# Minibinder substitutions at the salicylate 5-hydroxylase interface

The target was the small oxygenase component of salicylate 5-hydroxylase from Pseudomonadota.

Target sequence: MTTYRIDVEVRFEIEDLYAEYADVLDTEELERWPKLFVADAFYDVIPRENYERDMPLAIMRCESRAMMQDRVRAIRETLMFEPRFLRHLISSIRITANGSDEFDVTANYAVLETLSDEMTKVLNAGRYVDKLVREDGKLRFKQKRCVYDSSVVPNSLVYPI

Starting minibinder: SRREIALIEAILELLREMKEDGNYSLEEVYENVFARLLNSGEYEILYRVAEVVKRHKNLDDVPKFIDILIDLLEEIKAEQ

Predicted starting complex, target first:
Amino acid sequence: MTTYRIDVEVRFEIEDLYAEYADVLDTEELERWPKLFVADAFYDVIPRENYERDMPLAIMRCESRAMMQDRVRAIRETLMFEPRFLRHLISSIRITANGSDEFDVTANYAVLETLSDEMTKVLNAGRYVDKLVREDGKLRFKQKRCVYDSSVVPNSLVYPI
Amino acid sequence: SRREIALIEAILELLREMKEDGNYSLEEVYENVFARLLNSGEYEILYRVAEVVKRHKNLDDVPKFIDILIDLLEEIKAEQ
Repeated sequence: MTTYRIDVEVRFEIEDLYAEYADVLDTEELERWPKLFVADAFYDVIPRENYERDMPLAIMRCESRAMMQDRVRAIRETLMFEPRFLRHLISSIRITANGSDEFDVTANYAVLETLSDEMTKVLNAGRYVDKLVREDGKLRFKQKRCVYDSSVVPNSLVYPI
Repeated sequence: SRREIALIEAILELLREMKEDGNYSLEEVYENVFARLLNSGEYEILYRVAEVVKRHKNLDDVPKFIDILIDLLEEIKAEQ
């Protein structure tokens, strides 16, 4: 087994980015979500089976920060039903450096959902398969793939995973 | 486009099934349509649906609400 060494400062920066990601989404500061990505970033939510087979079908797909901004605007202008509380739990972060400014990162995730007067349930769970780059001294997502485990997709996925 | 027509047809089938079932609230009907349009990236269709829903959000006749959505989506499909 090859032991891989990441600078402690870089590991903390990456962990802080994932903490910020969860906080942005869990507090519904959706306008900040696209700002965590570079302009030509890629984001999707894809079933594990399709990801493993390199098939393009995904539930959500944004091929740029601008498309993420368009999604946030659409949510803000058209959402008309009861608020729900989300909790992004992110763990088991594994990092591979590709030079000083690029990182391949995987992490486990679970997103819990709580509706008013209902028990908390697991909305979605799986793995992030991400690429990070340093842009203007700050780490941002170049790619985030939310690879989820269930073969059954909730029809009401609205907020980013 | 062919993708837009296929999406609209899938939503229409869902709406007809929900109407036949009869166990859905207005909010549940809209939520199902909303999520599909949002996730497909069909924001123009979504904006048109949302505008109609806003005008009828106080309607207490769920089958009629579904018919309004069906009529709108059939119109949008015919425009494609």

All structures and binding effects described here were predicted by computation, not measured in a laboratory.

## The target helix and adjoining loops

In round 1, there was reason to expect that Asn32Ala, Ala35Glu, Tyr43Glu and Tyr47Phe made binding much weaker. The variant could not be placed reliably on the target. Previously, Tyr43 in binder helix 3 had rested against target Asp70, Arg71 and Ala74, and Tyr47 had hydrogen-bonded to target Glu77. Phenylalanine cannot make that bond, and glutamate at 43 might repel Asp70, but neither effect was isolated.

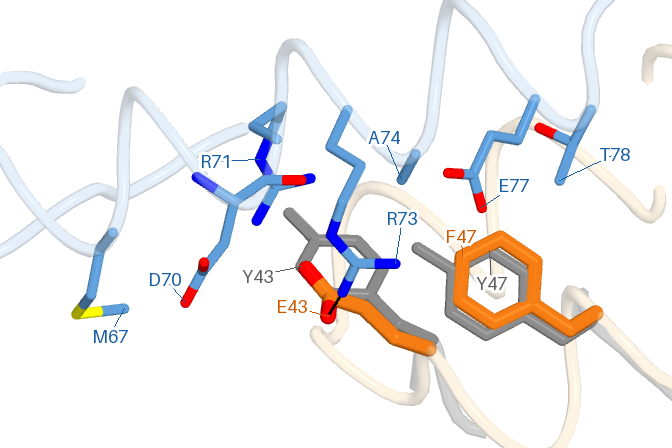
Tyr47Phe and Tyr43Glu near target Asp70, Arg71, Ala74 and Glu77, with old side chains gray, new ones orange and target residues blue. The close-ups each come from a single predicted structure, whose polar contacts are dashed; the description keeps to bonds found in a majority of the models.

Round 2 introduced Leu38Trp and Lys54Ile: a much worse binder, as predicted. No dependable complex emerged. Leu38 in helix 2 had fitted against target Arg71, Ile75 and Val158, where tryptophan may have been too bulky, while Lys54 in helix 3 had contacted target Met80.

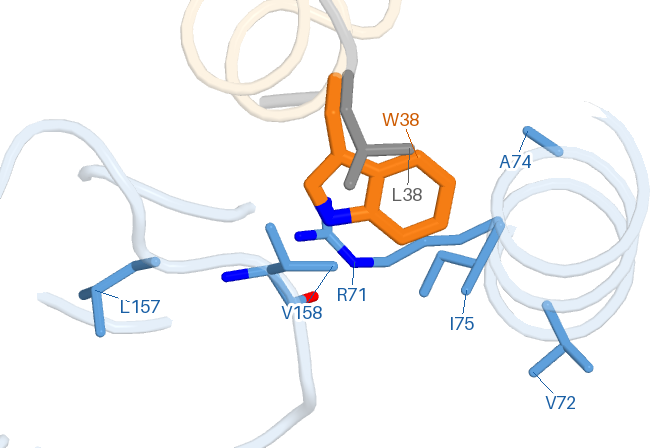
Leu38Trp near target Arg71, Ile75 and Val158, with the variant laid onto the earlier design's pose.

With Ala35Tyr and Leu38Glu in round 3, the binder was expected to hold the target far less avidly. Its position was again uncertain. Glutamate brought charge to the largely nonpolar site of Leu38, and tyrosine may have crowded target Ser156, which Ala35 had touched.

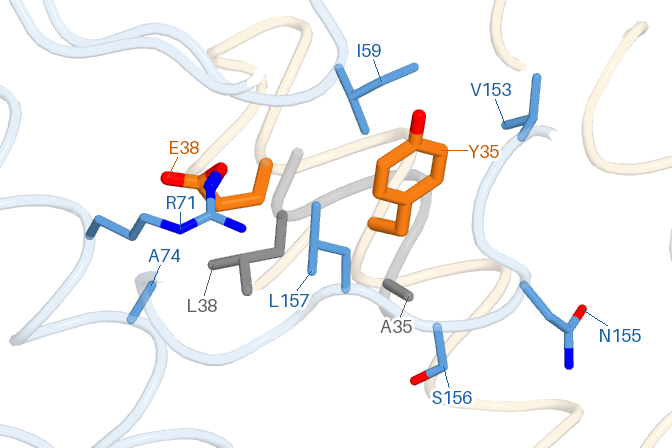
Leu38Glu and Ala35Tyr near target Arg71, Asn155 and Ser156.

Where Glu27Gly and Asn32Glu were made in round 4, computed affinity was roughly preserved. Glu27 in helix 2 had contacted target Phe81 and hydrogen-bonded to the Glu82 backbone, whereas glycine only grazed Phe81. Position 32 exchanged a faint contact with target Asn155 for one with Ser156. Neither original side chain appeared essential, and the working design was unchanged.

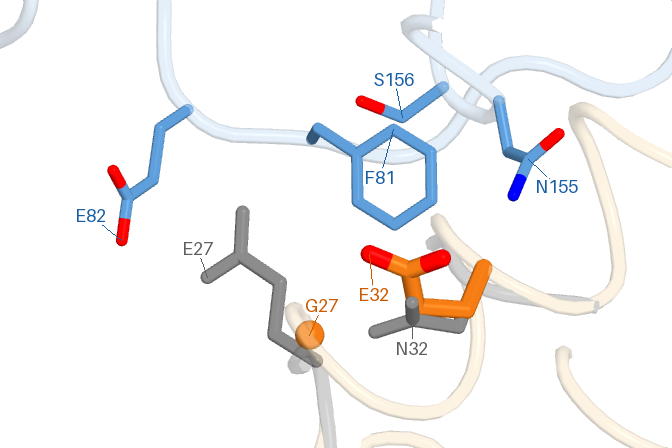
Glu27Gly and Asn32Glu near target Phe81, Glu82, Asn155 and Ser156.

For Leu38Val and Leu46Glu in round 5, the prediction was much looser binding. The modelled placement was unreliable. Valine may have been too short to fill the space against target Ile75 and Val158, while glutamate replaced a nonpolar helix 3 contact with target Thr78.

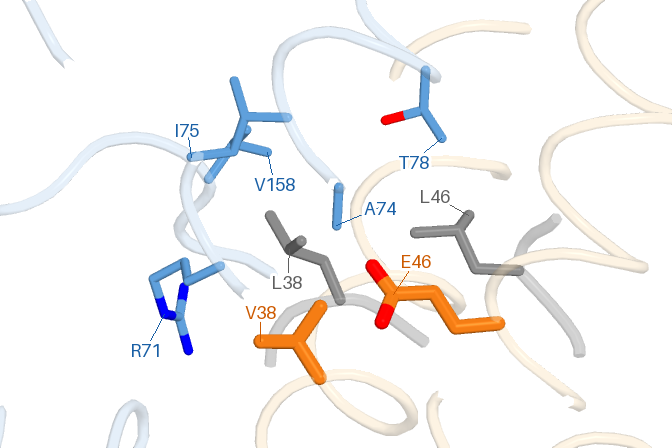
Leu38Val and Leu46Glu near target Ile75, Thr78 and Val158.

## The target segment from Thr78 to Arg84

In round 6, Glu27Phe, Glu31Asp, Phe34Val and Leu46Gln were expected to make binding much weaker. No trustworthy arrangement was found. The shorter aspartate may have strained the salt bridge from position 31 to target Arg84. Valine also offered less surface than Phe34, which had lain against target Thr78, Leu79, Phe81 and Val158.

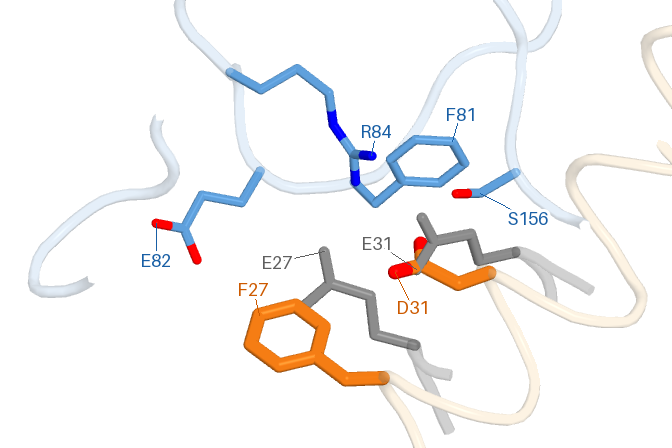
Glu31Asp and Glu27Phe near target Phe81 and Arg84, with the variant laid onto the earlier design's pose.

Round 7 combined Glu27Arg, Asn32Met, Val53Ala and Arg55Lys: a better binder, according to the prediction. Arg27 kept the contacts with target Phe81 and the Glu82 backbone, although its charge lay near the like charge of Arg84. Met32 only brushed target Asn155, Ala53 still met Met80, and Lys55 had no lasting contact.

Elsewhere, binder Leu26 reached target Phe81 and Lys57 reached Met80, while Glu31 left Phe81 and Phe34 left both Leu79 and Phe81. These shifts did not clearly explain the gain. All four substitutions entered the working design.

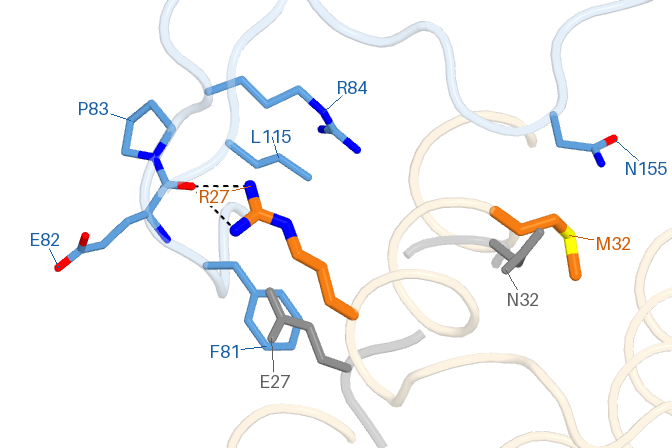
Glu27Arg and Asn32Met near target Phe81, Glu82, Arg84 and Asn155.

## Binder helix 1 and the following loop

With Glu13Gln and Tyr24His in round 8, the binder was predicted to bind about as before. Neither position, in helix 1 and the loop respectively, engaged the target steadily before or after. Binder Met32 settled against target Asn155 and Lys57 bonded to the Met80 backbone, without evident benefit. The substitutions were not retained.

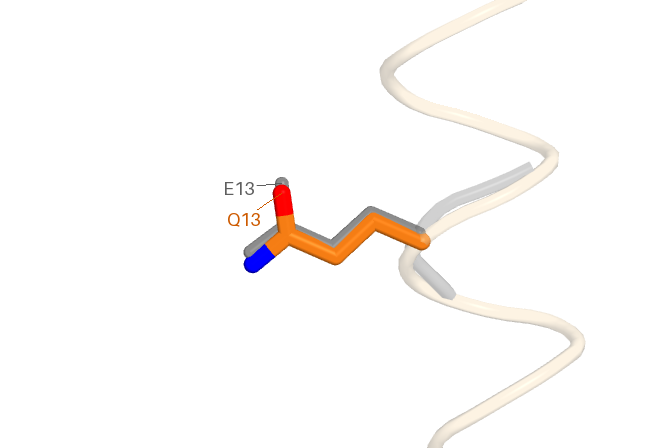
Glu13Gln, with no target residue close enough to be drawn.

## Target loops around Met80 and Ser156

Where Tyr30His and Lys54Tyr were made in round 9, modelled affinity fell sharply. His30 in helix 2 still contacted target Met80 and Phe81 but lacked the tyrosine's hydrogen bond to the Thr78 backbone. Tyr54 kept Met80 but lost the lysine's contact with Thr78 and its bond to the Glu77 backbone. Losing these polar anchors plausibly caused the decline.

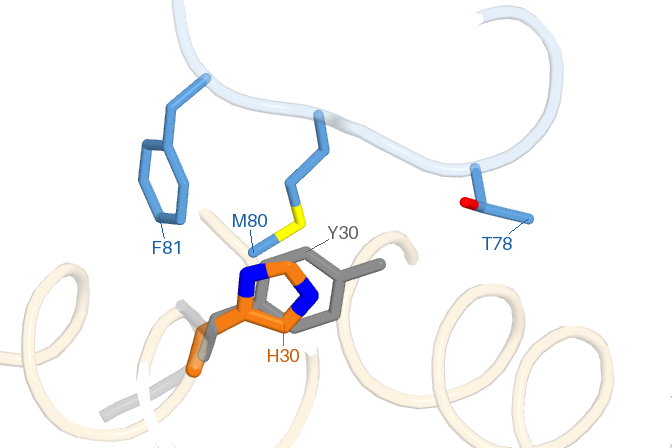
Tyr30His near target Thr78, Met80 and Phe81.

For Ala35Ile and Asn39Ala in round 10, looser binding was predicted. Ile35 extended the alanine's contact with target Ser156 to Asn155 and Val158. However, Ala39 lost the asparagine's contact with target Ile59 and its hydrogen bonds to Arg71 and the Leu157 backbone. Binder Tyr47 also lost its bond to Glu77. The added contacts, including a bond from the binder's Leu38 backbone to Arg71, apparently did not compensate.

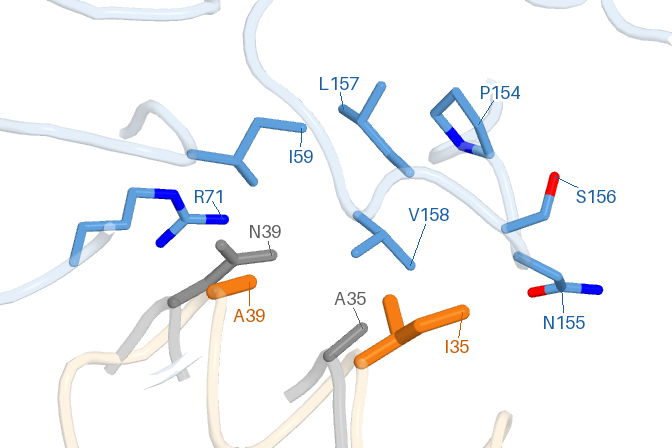
Ala35Ile and Asn39Ala near target Arg71, Ser156, Leu157 and Val158.

In round 11, there was reason to expect that Tyr30Ser, Ala35Val, Ala53Val and Lys54Tyr made binding much weaker. Ser30 no longer engaged target Thr78, Met80 or Phe81, while the valines preserved the existing contacts with Ser156 and Met80. Tyr54 bonded to the target backbone at Thr78 instead of Glu77. Binder Arg27 also lost its bond to Glu82, and Phe34 lost Val158. Removal of the Tyr30 ring was a likely contributor.

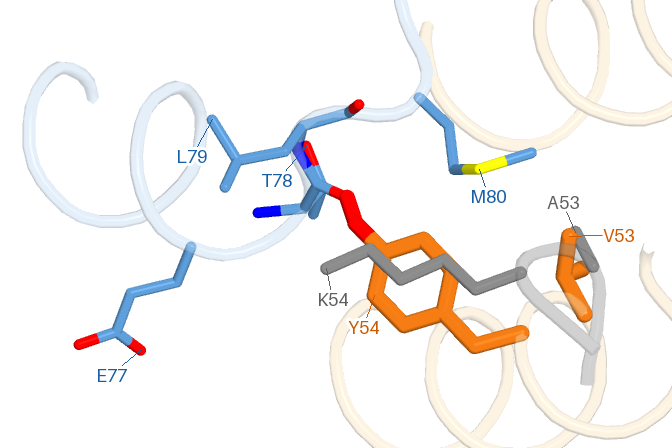
Lys54Tyr and Ala53Val near target Glu77, Thr78 and Met80.

Round 12 introduced Arg27Val, Tyr30Glu, Leu46Gln and Ala53Phe: a far worse predicted binder. The complex was too uncertain for contacts to be assigned. Glutamate probably suited target Met80 and Phe81 less well than the Tyr30 ring, and glutamine made the contact site for Thr78 more polar.

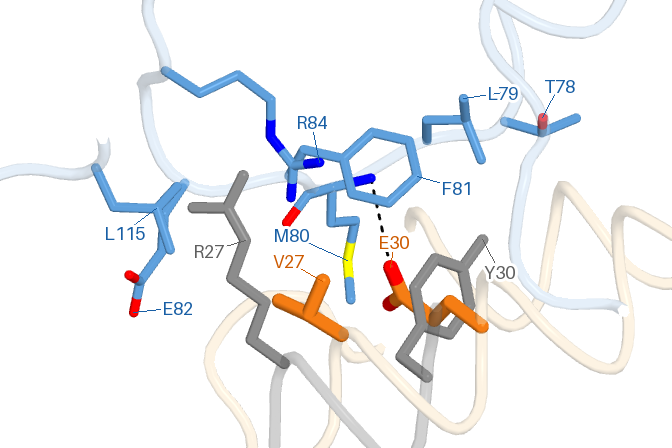
Arg27Val and Tyr30Glu near target Thr78, Met80, Phe81 and Glu82.

With Tyr30Asn, Ala35Lys, Leu38Phe and Ala53Glu in round 13, the binder was expected to bind far less avidly. No reliable binding geometry resulted. The variant gave up the Tyr30 ring, put charge at a position facing target Met80, and placed larger side chains where Ala35 had met Ser156 and Leu38 had met Ile75. Their separate effects remained unknown.

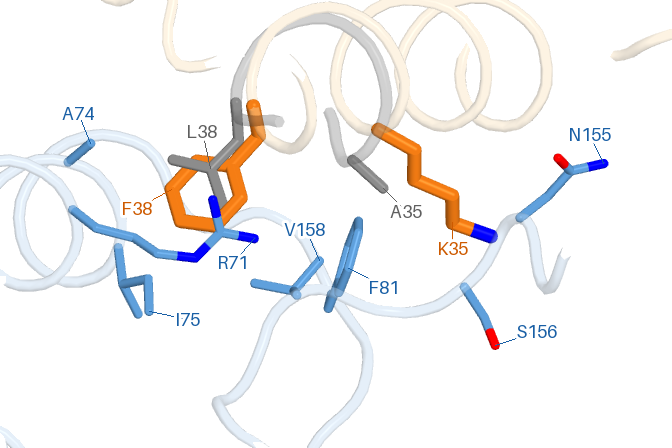
Leu38Phe and Ala35Lys near target Ile75, Ser156 and Val158.

## The end of the target helix

Where Phe34Arg and Phe65Trp were made in round 14, computed affinity climbed greatly. Phe34 had rested against target Thr78 and Val158. Arg34 stayed against Thr78 and hydrogen-bonded to its side chain and to the backbones of Ile75 and Thr78. Arginine suits a helix end, where backbone carbonyls are often free to accept bonds. Trp65 in helix 4 kept the phenylalanine's contact with target Met80.

Binder Leu38 gained contact with Ala74, Glu31 with Ser156 and Met32 with Asn155, while Tyr47 lost its Glu77 bond, Leu26 left Phe81 and Ala53 left Met80. The new hydrogen bonds offered a plausible explanation, although the two substitutions were not separated. Both entered the working design.

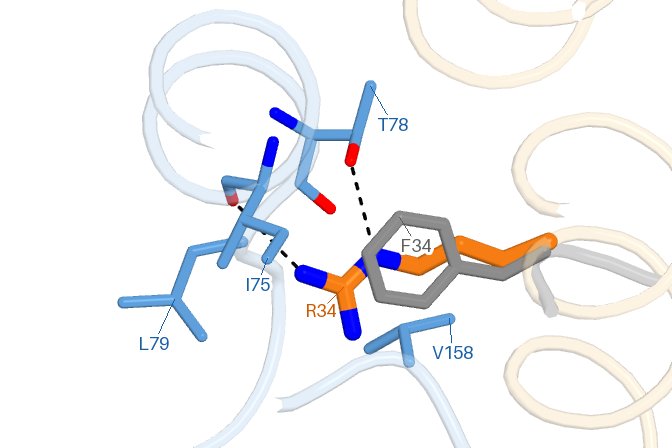
Phe34Arg near target Ile75, Thr78, Leu79 and Val158.

For Leu46Val and Tyr47Glu in round 15, the prediction was looser binding. Val46 still touched target Thr78. Glu47 lost the tyrosine's contacts with Ala74 and Thr78 and instead lay against Glu77. Reduced coverage of the target helix and neighbouring negative charges may both have contributed, and the pair was not retained.

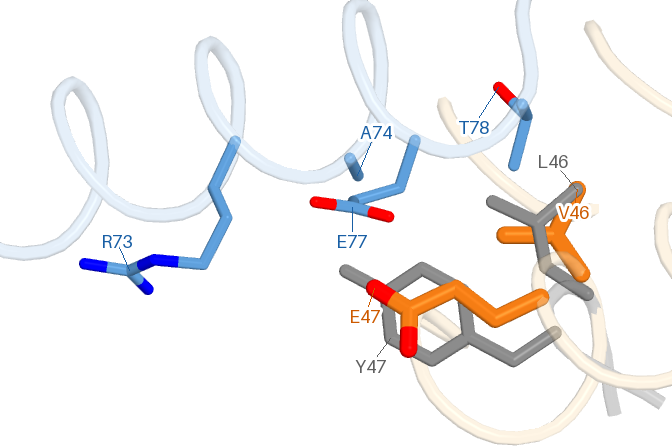
Tyr47Glu and Leu46Val near target Ala74, Glu77 and Thr78.

## The complete interface

The best design came from round 14 and carried Glu27Arg, Asn32Met, Phe34Arg, Val53Ala, Arg55Lys and Phe65Trp. It was predicted to bind far better than the starting design, with a confidently modelled interface.

Final minibinder: SRREIALIEAILELLREMKEDGNYSLREVYEMVRARLLNSGEYEILYRVAEVAKKHKNLDDVPKWIDILIDLLEEIKAEQ

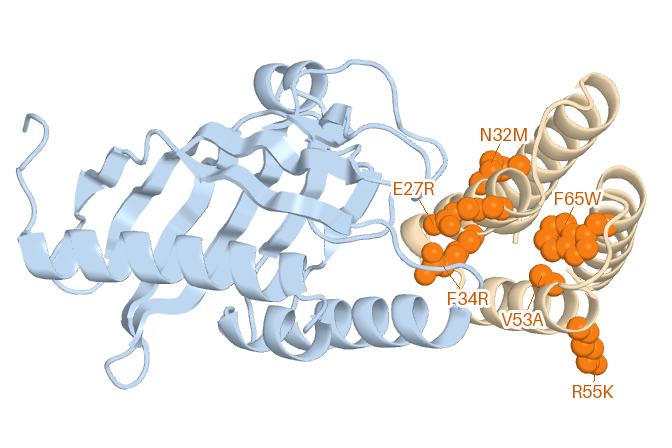
The final complex, with the target pale blue, the binder pale orange and side chains differing from the start shown as orange spheres.

The predictions favored hydrogen-bond donors around the end of the target helix: binder Arg34 to Ile75 and Thr78, Tyr30 to Thr78, and Lys54 to Glu77. They also favored nonpolar cover, with Leu38 against target Ile75 and Val158, Tyr43, Leu46, Tyr47 and Ala50 along Ala74 and Thr78, and Tyr30 and Trp65 against Met80. Toward the edges, the favored design kept Asn39 bonded to target Arg71 and Leu157, Glu31 paired with Arg84, and a small Ala35 beside Ser156. Binder positions 13, 24, 27 and 32 appeared more permissive.

The predictions disfavored variants that replaced binder Tyr30, Leu38 or Lys54, enlarged Ala35, removed the Asn39 amide, or put glutamate at 43, 46 or 47. Because every round combined substitutions, these preferences remained inferences about individual positions.